Substitutions in a nanobody against an Enterobacterales cytoplasmic protein

Target, a cytoplasmic protein from Enterobacterales or possibly one domain of it: MNIWLVSWQTDAGSNTYEYHALLKGTDCALAEPACERMGTTWWPEAQPVSSEGCYWQFTRGQVWLKSLFLLDGQQGKTLSDLGVFDEWTISGTPDAPVICDNGGSRWEDHRN

Starting nanobody (VHH): EVQLVESGGGLVQAGGSLRLSCVASGITIGNHVMAWYRQPPGNERDWVATILVLRTTYADSVKGRFTVSRDNAKNTLYLQMNSLEPEDTATYYCWDPASEIWGQGTLVTVSS

This is the structural model for those sequences.
Amino acid sequence: MNIWLVSWQTDAGSNTYEYHALLKGTDCALAEPACERMGTTWWPEAQPVSSEGCYWQFTRGQVWLKSLFLLDGQQGKTLSDLGVFDEWTISGTPDAPVICDNGGSRWEDHRN
Amino acid sequence: EVQLVESGGGLVQAGGSLRLSCVASGITIGNHVMAWYRQPPGNERDWVATILVLRTTYADSVKGRFTVSRDNAKNTLYLQMNSLEPEDTATYYCWDPASEIWGQGTLVTVSS
């Protein structure tokens, strides 16, 4: 089981927010495709106006991936045990990654 | 303090090649999203390429000609530019989205 600390920044109007979460999965090849899907579906009622790698522009604002930090076993256990991060399990394929919380709800279902 | 220092720019004939370097300090770039942008004379800054841990993405205008890479031991981001065209003339910047720091830029001039 691999665990990443993923860090995002989003700007909407005059508001700036950071989002930090744990991604978990057994297939390292899914981490980056999952991040791309998270970015392109940050606001699922809208499509990105433009994309610049890991930077997505929407009409309501913008979001970008800041880092994708693969944690070692102790780091992953420590951050998970704090209980303060959302935790997402990644699965599926690189072309169709699936991102779910511990309750089985999809990432996209949280984006409203 | 985060600093990014670009080098390797210069004057080159059309069809030639250059390799740009961006040396980072104050961060460890291996887990950061890193990007190259360029600003043609009298124009806005344009996205060129982005690298996450393994995955790279490119603007359509440079795809197949430019390659972004990094050397984590040297904390350095590279942009290999092949088959250069006069339209590639610009100041090239490296960008660290996590710290929101830009480098100072390095000028590339492609002569016909």

Numbering runs sequentially along each chain. The site comprises the target's helical residues E32, P33 and E36, strand residues Q9, E52, Y55 and W64 through F69, and loop residues G53 and C54. All structures and binding effects here, however plausible, are computed predictions rather than measurements.

In the starting design, CDR1 residues N31 and V33 form backbone hydrogen bonds with target L68 and K66. In CDR2, L52 lies against target E32, L65 and L68, and R55 makes a salt bridge with target E36. CDR3 reaches target Q9, W64 and K66, while framework residues Y37 and W47 meet target E52. Each mutant is built on, and compared with, the baseline, meaning the best design so far. Substitutions are always in the nanobody.

V53→Y, in CDR2, is inferior by the score. The valine only grazes target E32 and L68, and with tyrosine the complex cannot be modelled reliably. A large ring may be hard to accommodate here, though no contacts are available to show it.

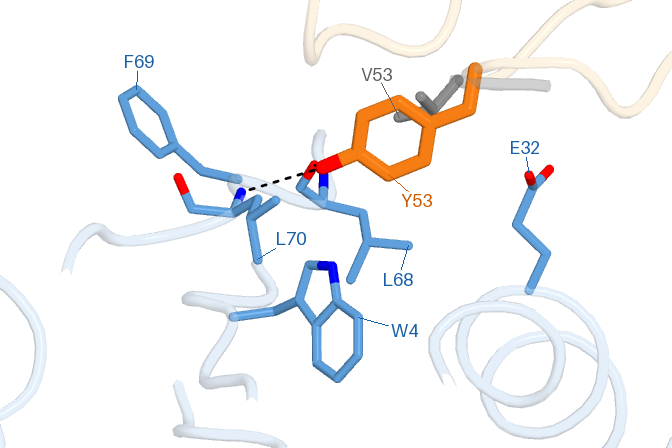
V53→Y near target E32, L68 and F69, with the old side chain gray, the new one orange and target residues blue. Here and below, any dashes link polar atoms that lie close in one sampled model; a bond that most other predictions lack is treated as absent in the text.

With V33→T in CDR1, predicted binding is greatly reduced. The valine rests against target C54, L65 and K66 while its backbone bonds to K66; the mutant has no dependable placement. Threonine is nearly the same shape but trades a methyl for a hydroxyl, which suggests that this spot needs a nonpolar group.

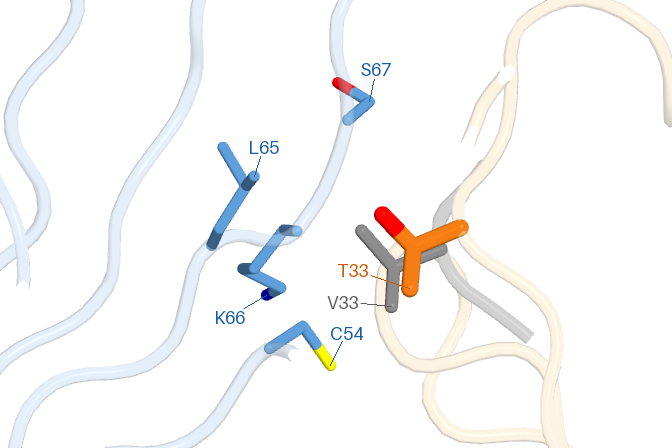
V33→T beside target C54, L65 and K66.

N31→G/T57→K, spanning CDR1 and CDR2, is far superior by the score. Glycine keeps the backbone hydrogen bond to target L68 and gives up the contact with F69, which nanobody H32 takes over. T57 only brushed target G53, whereas lysine lies against it, bonds to its backbone and forms a salt bridge with target E36. Some contacts lapse, including the bond from nanobody P97 to target W64. A long, positive side chain suits this acidic patch, but the two substitutions are not separated here. This mutant becomes the baseline.

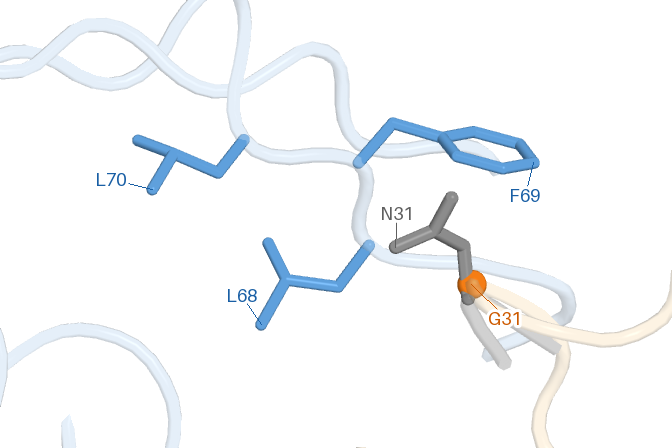
N31→G beside target L68, F69 and L70.

L52→N/L54→H, both in CDR2, sharply reduces predicted binding and leaves the binding mode uncertain. In the baseline, L52 contacts target E32, C54 and L65, and the L54 backbone bonds to E32. Losing nonpolar surface at 52 could be costly, though the histidine may contribute too.

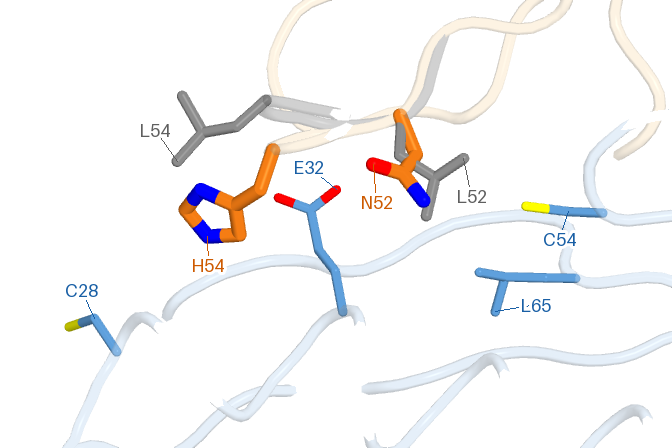
L52→N/L54→H laid onto the earlier design's pose, with target E32, C54 and L65.

G30→I, in CDR1, improves predicted binding and is carried forward. Glycine has no steady target contact, and isoleucine just reaches target F69 as nanobody H32 leaves it. Nanobody L52 shifts from target C54 to L68, V53 engages target E32, and A98 loses its bond to target K66. A nonpolar side chain is a reasonable neighbour for phenylalanine, but so light a touch does not fully explain the gain.

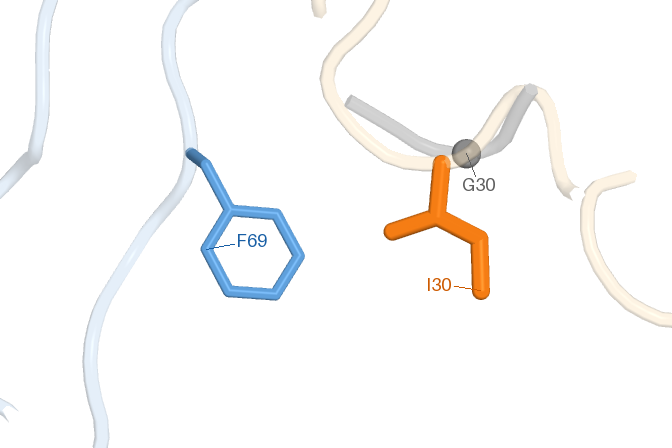
G30→I beside target F69.

The CDR3 mutant P97→L is superior by the score and becomes the baseline. Proline only skims target W64, L65 and K66, while leucine settles against W64 and makes a backbone hydrogen bond to it. Nanobody W95 now meets target Y55, A98 regains its bond to target K66, and the CDR2 shifts at 52 and 53 reverse. Replacing proline probably lets the loop fit the target strand better, with a larger nonpolar group against the tryptophan.

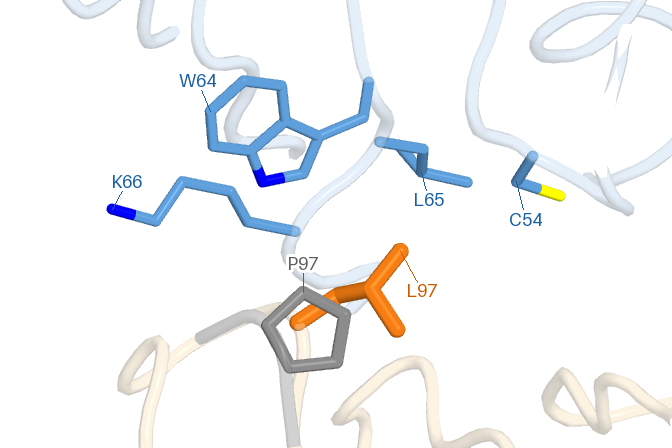
P97→L with target C54, W64, L65 and K66.

For G31→D/L54→F, predicted binding is reduced. Aspartate retains the backbone bond to target L68 and adds contact with F69. In CDR2, phenylalanine turns a marginal contact with target E32 into close contact and a backbone hydrogen bond. These additions do not explain the decline, although a charge beside nonpolar L68 and F69 may be unfavorable.

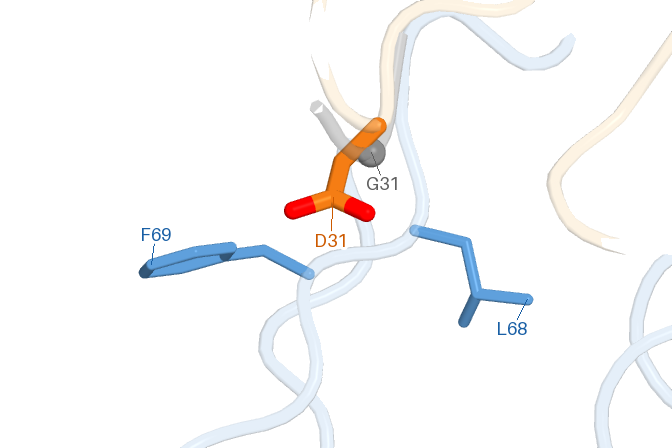
G31→D beside target L68 and F69.

R55→W leaves predicted binding essentially unchanged, so the baseline stays. Tryptophan keeps the backbone bond to target E32 and spreads across E32, P33 and E36, without arginine's salt bridge. Nearby contacts rearrange, and nanobody K57 lies less closely against target E36. The salt bridge from 55 appears dispensable, perhaps because broad contact with the helix compensates.

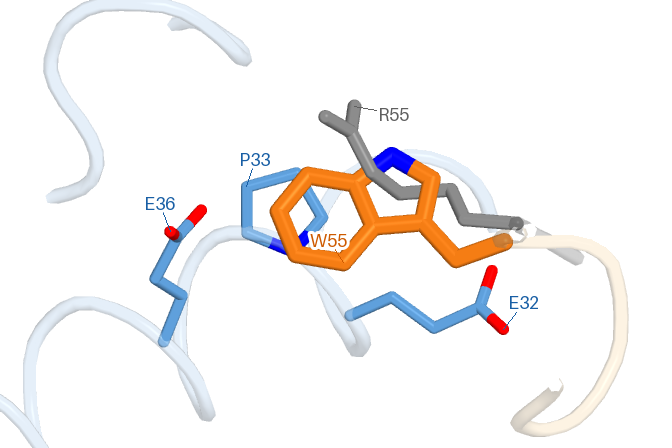
R55→W against target E32, P33 and E36.

G31→N, which restores the starting residue, is about level by the score and is not kept. The backbone bond to target L68 persists, asparagine touches F69 again, and nanobody T50 gains contact with target C54. Since glycine offers no clear advantage here, the earlier gain from N31→G/T57→K probably owes most to the lysine.

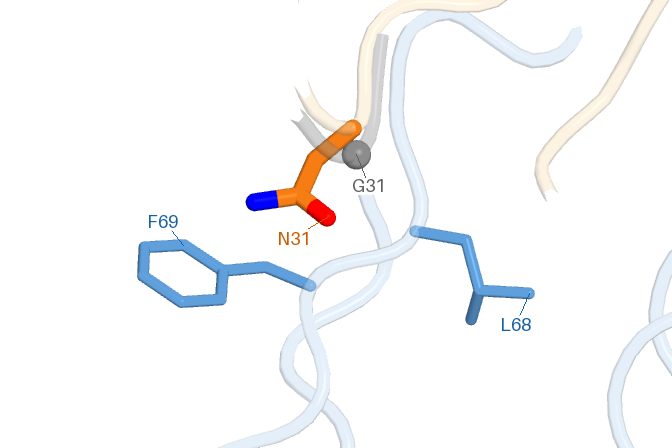
G31→N beside target L68 and F69.

G31→S/R55→G is far inferior by the score. No trustworthy complex emerges, so the fate of the bonds from these positions to target L68 and E32 is unknown. Glycine at 55 removes the side chain that covers the helix and may loosen CDR2, but an effect of the serine cannot be excluded.

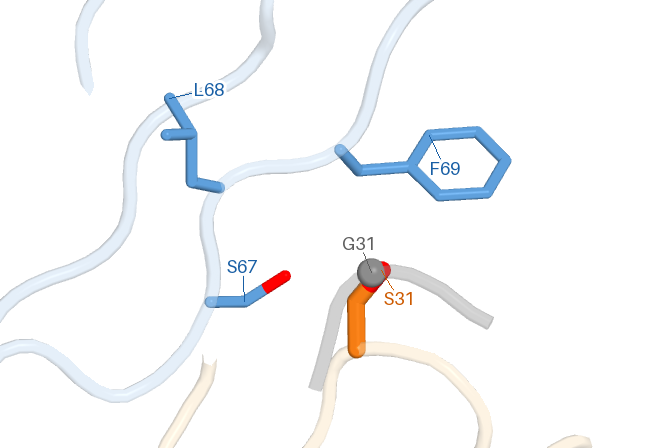
G31→S with target S67, L68 and F69.

With L97→F, predicted binding is about the same, and leucine stays. Phenylalanine preserves both the contact and the backbone bond with target W64. It also reaches target Y55, but nanobody W95 loses that contact, so the larger ring seems merely to take over a neighbour's role.

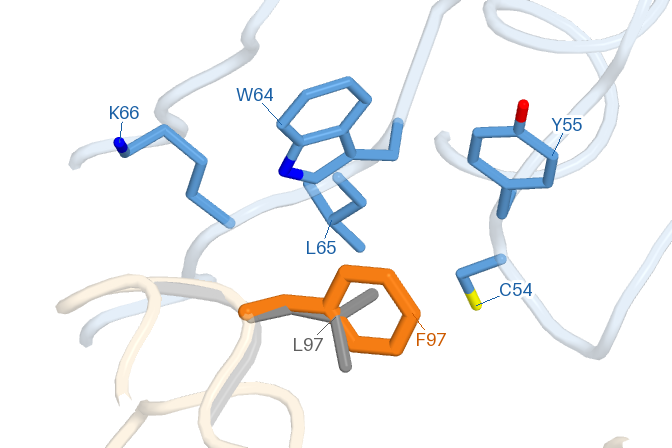
L97→F with target Y55, W64 and K66.

G31→N/A98→G is neither superior nor inferior by the score and is set aside. Asparagine again keeps the bond to target L68 and touches F69. In CDR3, glycine loses alanine's contact with target K66 but retains the backbone hydrogen bond to it. Both positions appear to work mainly through the main chain.

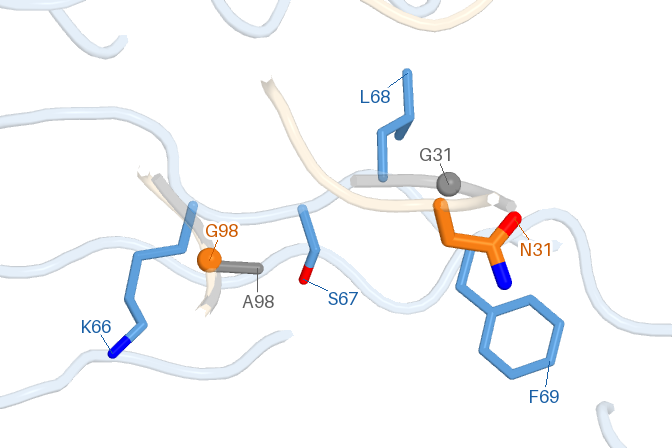
G31→N/A98→G along target K66, S67, L68 and F69.

L52→I/R55→M brings no real change in predicted binding, and the baseline stands. Isoleucine keeps leucine's contacts with target E32 and C54 and adds L65 and L68. Methionine holds the backbone bond to target E32 and lies over E32 and P33, giving up the salt bridge to E36. The pair is consistent with a need for aliphatic bulk at 52 and a sizeable, not necessarily charged, side chain at 55.

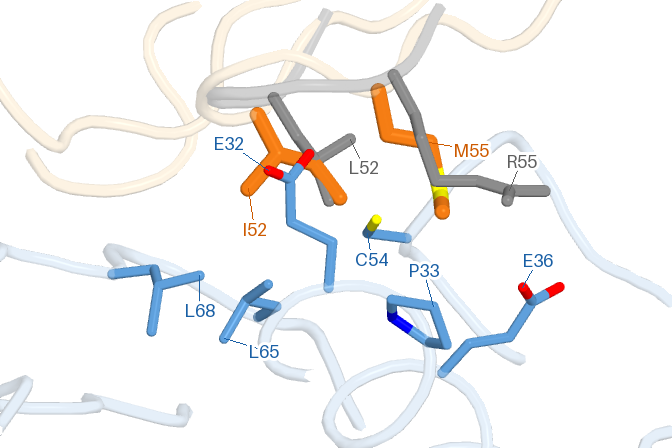
L52→I/R55→M with target E32, P33, E36, C54, L65 and L68.

Predicted binding is reduced by L52→Y. Tyrosine keeps the contacts with target E32 and C54, extends to L65 and E36, and hydrogen bonds to E36. Meanwhile, nanobody K57 loses its close fit against that glutamate. The ring may be too bulky for this space, although K57 loses the same contact in mutants that hold level, so that loss alone is not an explanation.

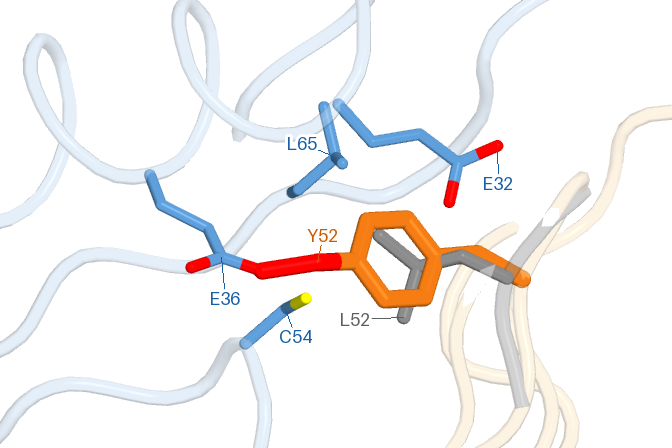
L52→Y with target E32, E36, C54 and L65.

T50→H, in CDR2, is markedly inferior by the score. Threonine sits against target G53. Histidine touches both G53 and C54 and bonds to the backbone of target E52, while nanobody Y37 loses its snug contact with E52. The larger side chain plausibly crowds the place where the framework meets the target loop.

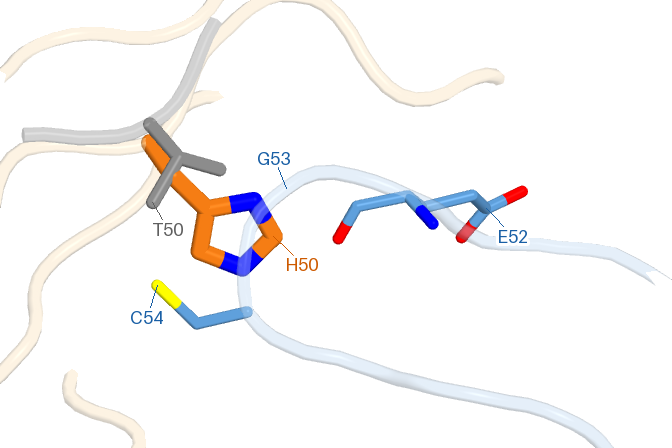
T50→H against target E52, G53 and C54.

L52→A/R55→E greatly reduces predicted binding, and the nanobody cannot be placed with any certainty. Alanine removes most of the side chain that meets target E32 and C54. Glutamate replaces the salt-bridging arginine with a negative charge facing target E32 and E36. Either lost contact or repulsion could be responsible, or both.

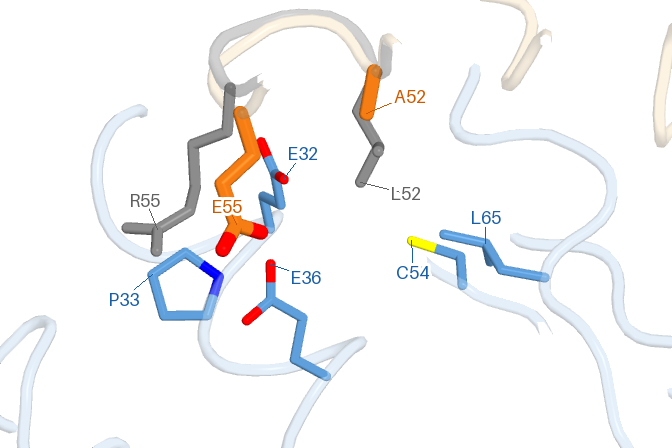
L52→A/R55→E laid onto the earlier design's pose, with target E32, P33, E36, C54 and L65.

G31→D alone is inferior by the score. It keeps the backbone bond to target L68 and touches F69, just as the tolerated asparagine does, so contacts do not distinguish them. The negative charge is the likely liability, and this substitution could account for the decline with G31→D/L54→F.

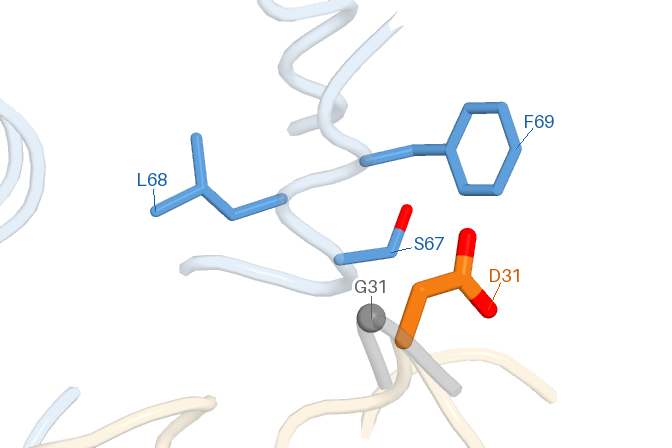
G31→D with target S67, L68 and F69.

With A98→G alone, predicted binding is effectively unchanged, and alanine is retained. The contact with the side of target K66 disappears while a backbone hydrogen bond to it remains, suggesting that the methyl group contributes little.

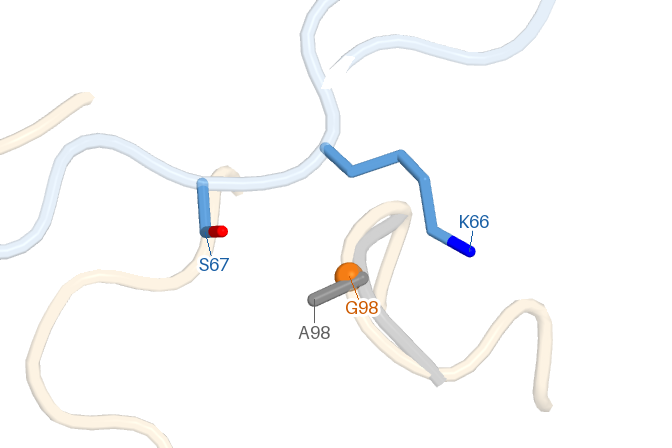
A98→G beside target K66 and S67.

G31→R is far inferior by the score. Arginine touches target F69, but glycine's backbone bond to L68 is gone, as is the salt bridge from nanobody E100 to target K66. New contacts from nanobody T50 and L97 to target C54 do not compensate. A long, charged side chain here seems to disturb the pairing of CDR1 with the target strand.

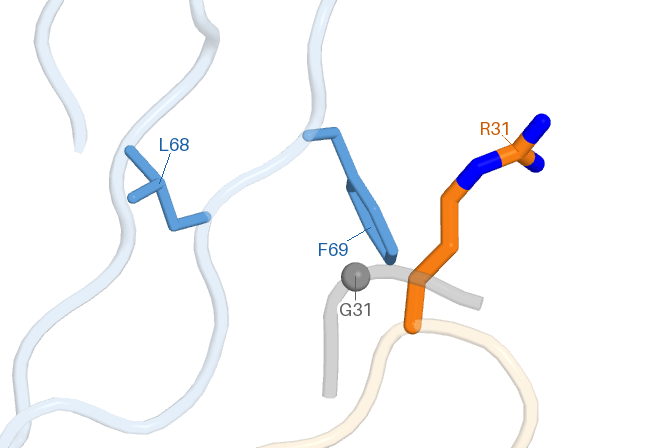
G31→R beside target L68 and F69.

The best design overall is G30→I/N31→G/T57→K/P97→L. It is far superior to the start by the score, and its interface is modelled with confidence.

Final sequence: EVQLVESGGGLVQAGGSLRLSCVASGITIIGHVMAWYRQPPGNERDWVATILVLRTKYADSVKGRFTVSRDNAKNTLYLQMNSLEPEDTATYYCWDLASEIWGQGTLVTVSS

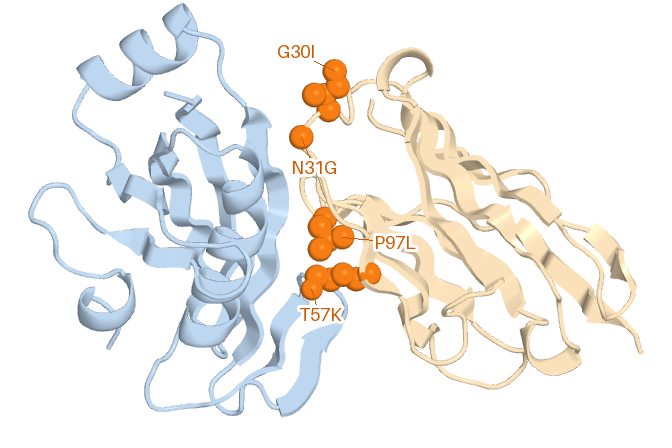
The whole final complex, with the target pale blue, the nanobody pale orange and side chains that differ from the start as orange spheres.

For this target, the predictions favor backbone pairing along the strand from W64 to L68, supplied by nanobody positions 31, 33, 97 and 98. Position 31 suits glycine or asparagine, 33 favors valine over its polar lookalike threonine, and 98 can be alanine or glycine. Nonpolar side chains do well beside the target's aromatic residues: isoleucine at 30 for F69, and leucine or phenylalanine, rather than proline, at 97 for W64. Nanobody W95 against target Y55 and E100 paired with target K66 complete this side of the modelled interface.

At the acidic helix, the predictions favor lysine at 57 to pair with target E36, leucine or isoleucine at 52, and a substantial side chain at 55, where arginine, tryptophan and methionine all appear workable. A compact threonine at 50 suits target G53, next to the framework contacts from Y37 and W47, which were never varied.

The predictions disfavor aspartate or arginine at 31, histidine at 50 and tyrosine at 52 or 53. Small or polar residues at 52 and glycine or glutamate at 55 also look risky, though each was tested only in combination. Added contacts alone do not ensure better predicted binding, and the size and charge of a side chain appear to matter more than how much it touches.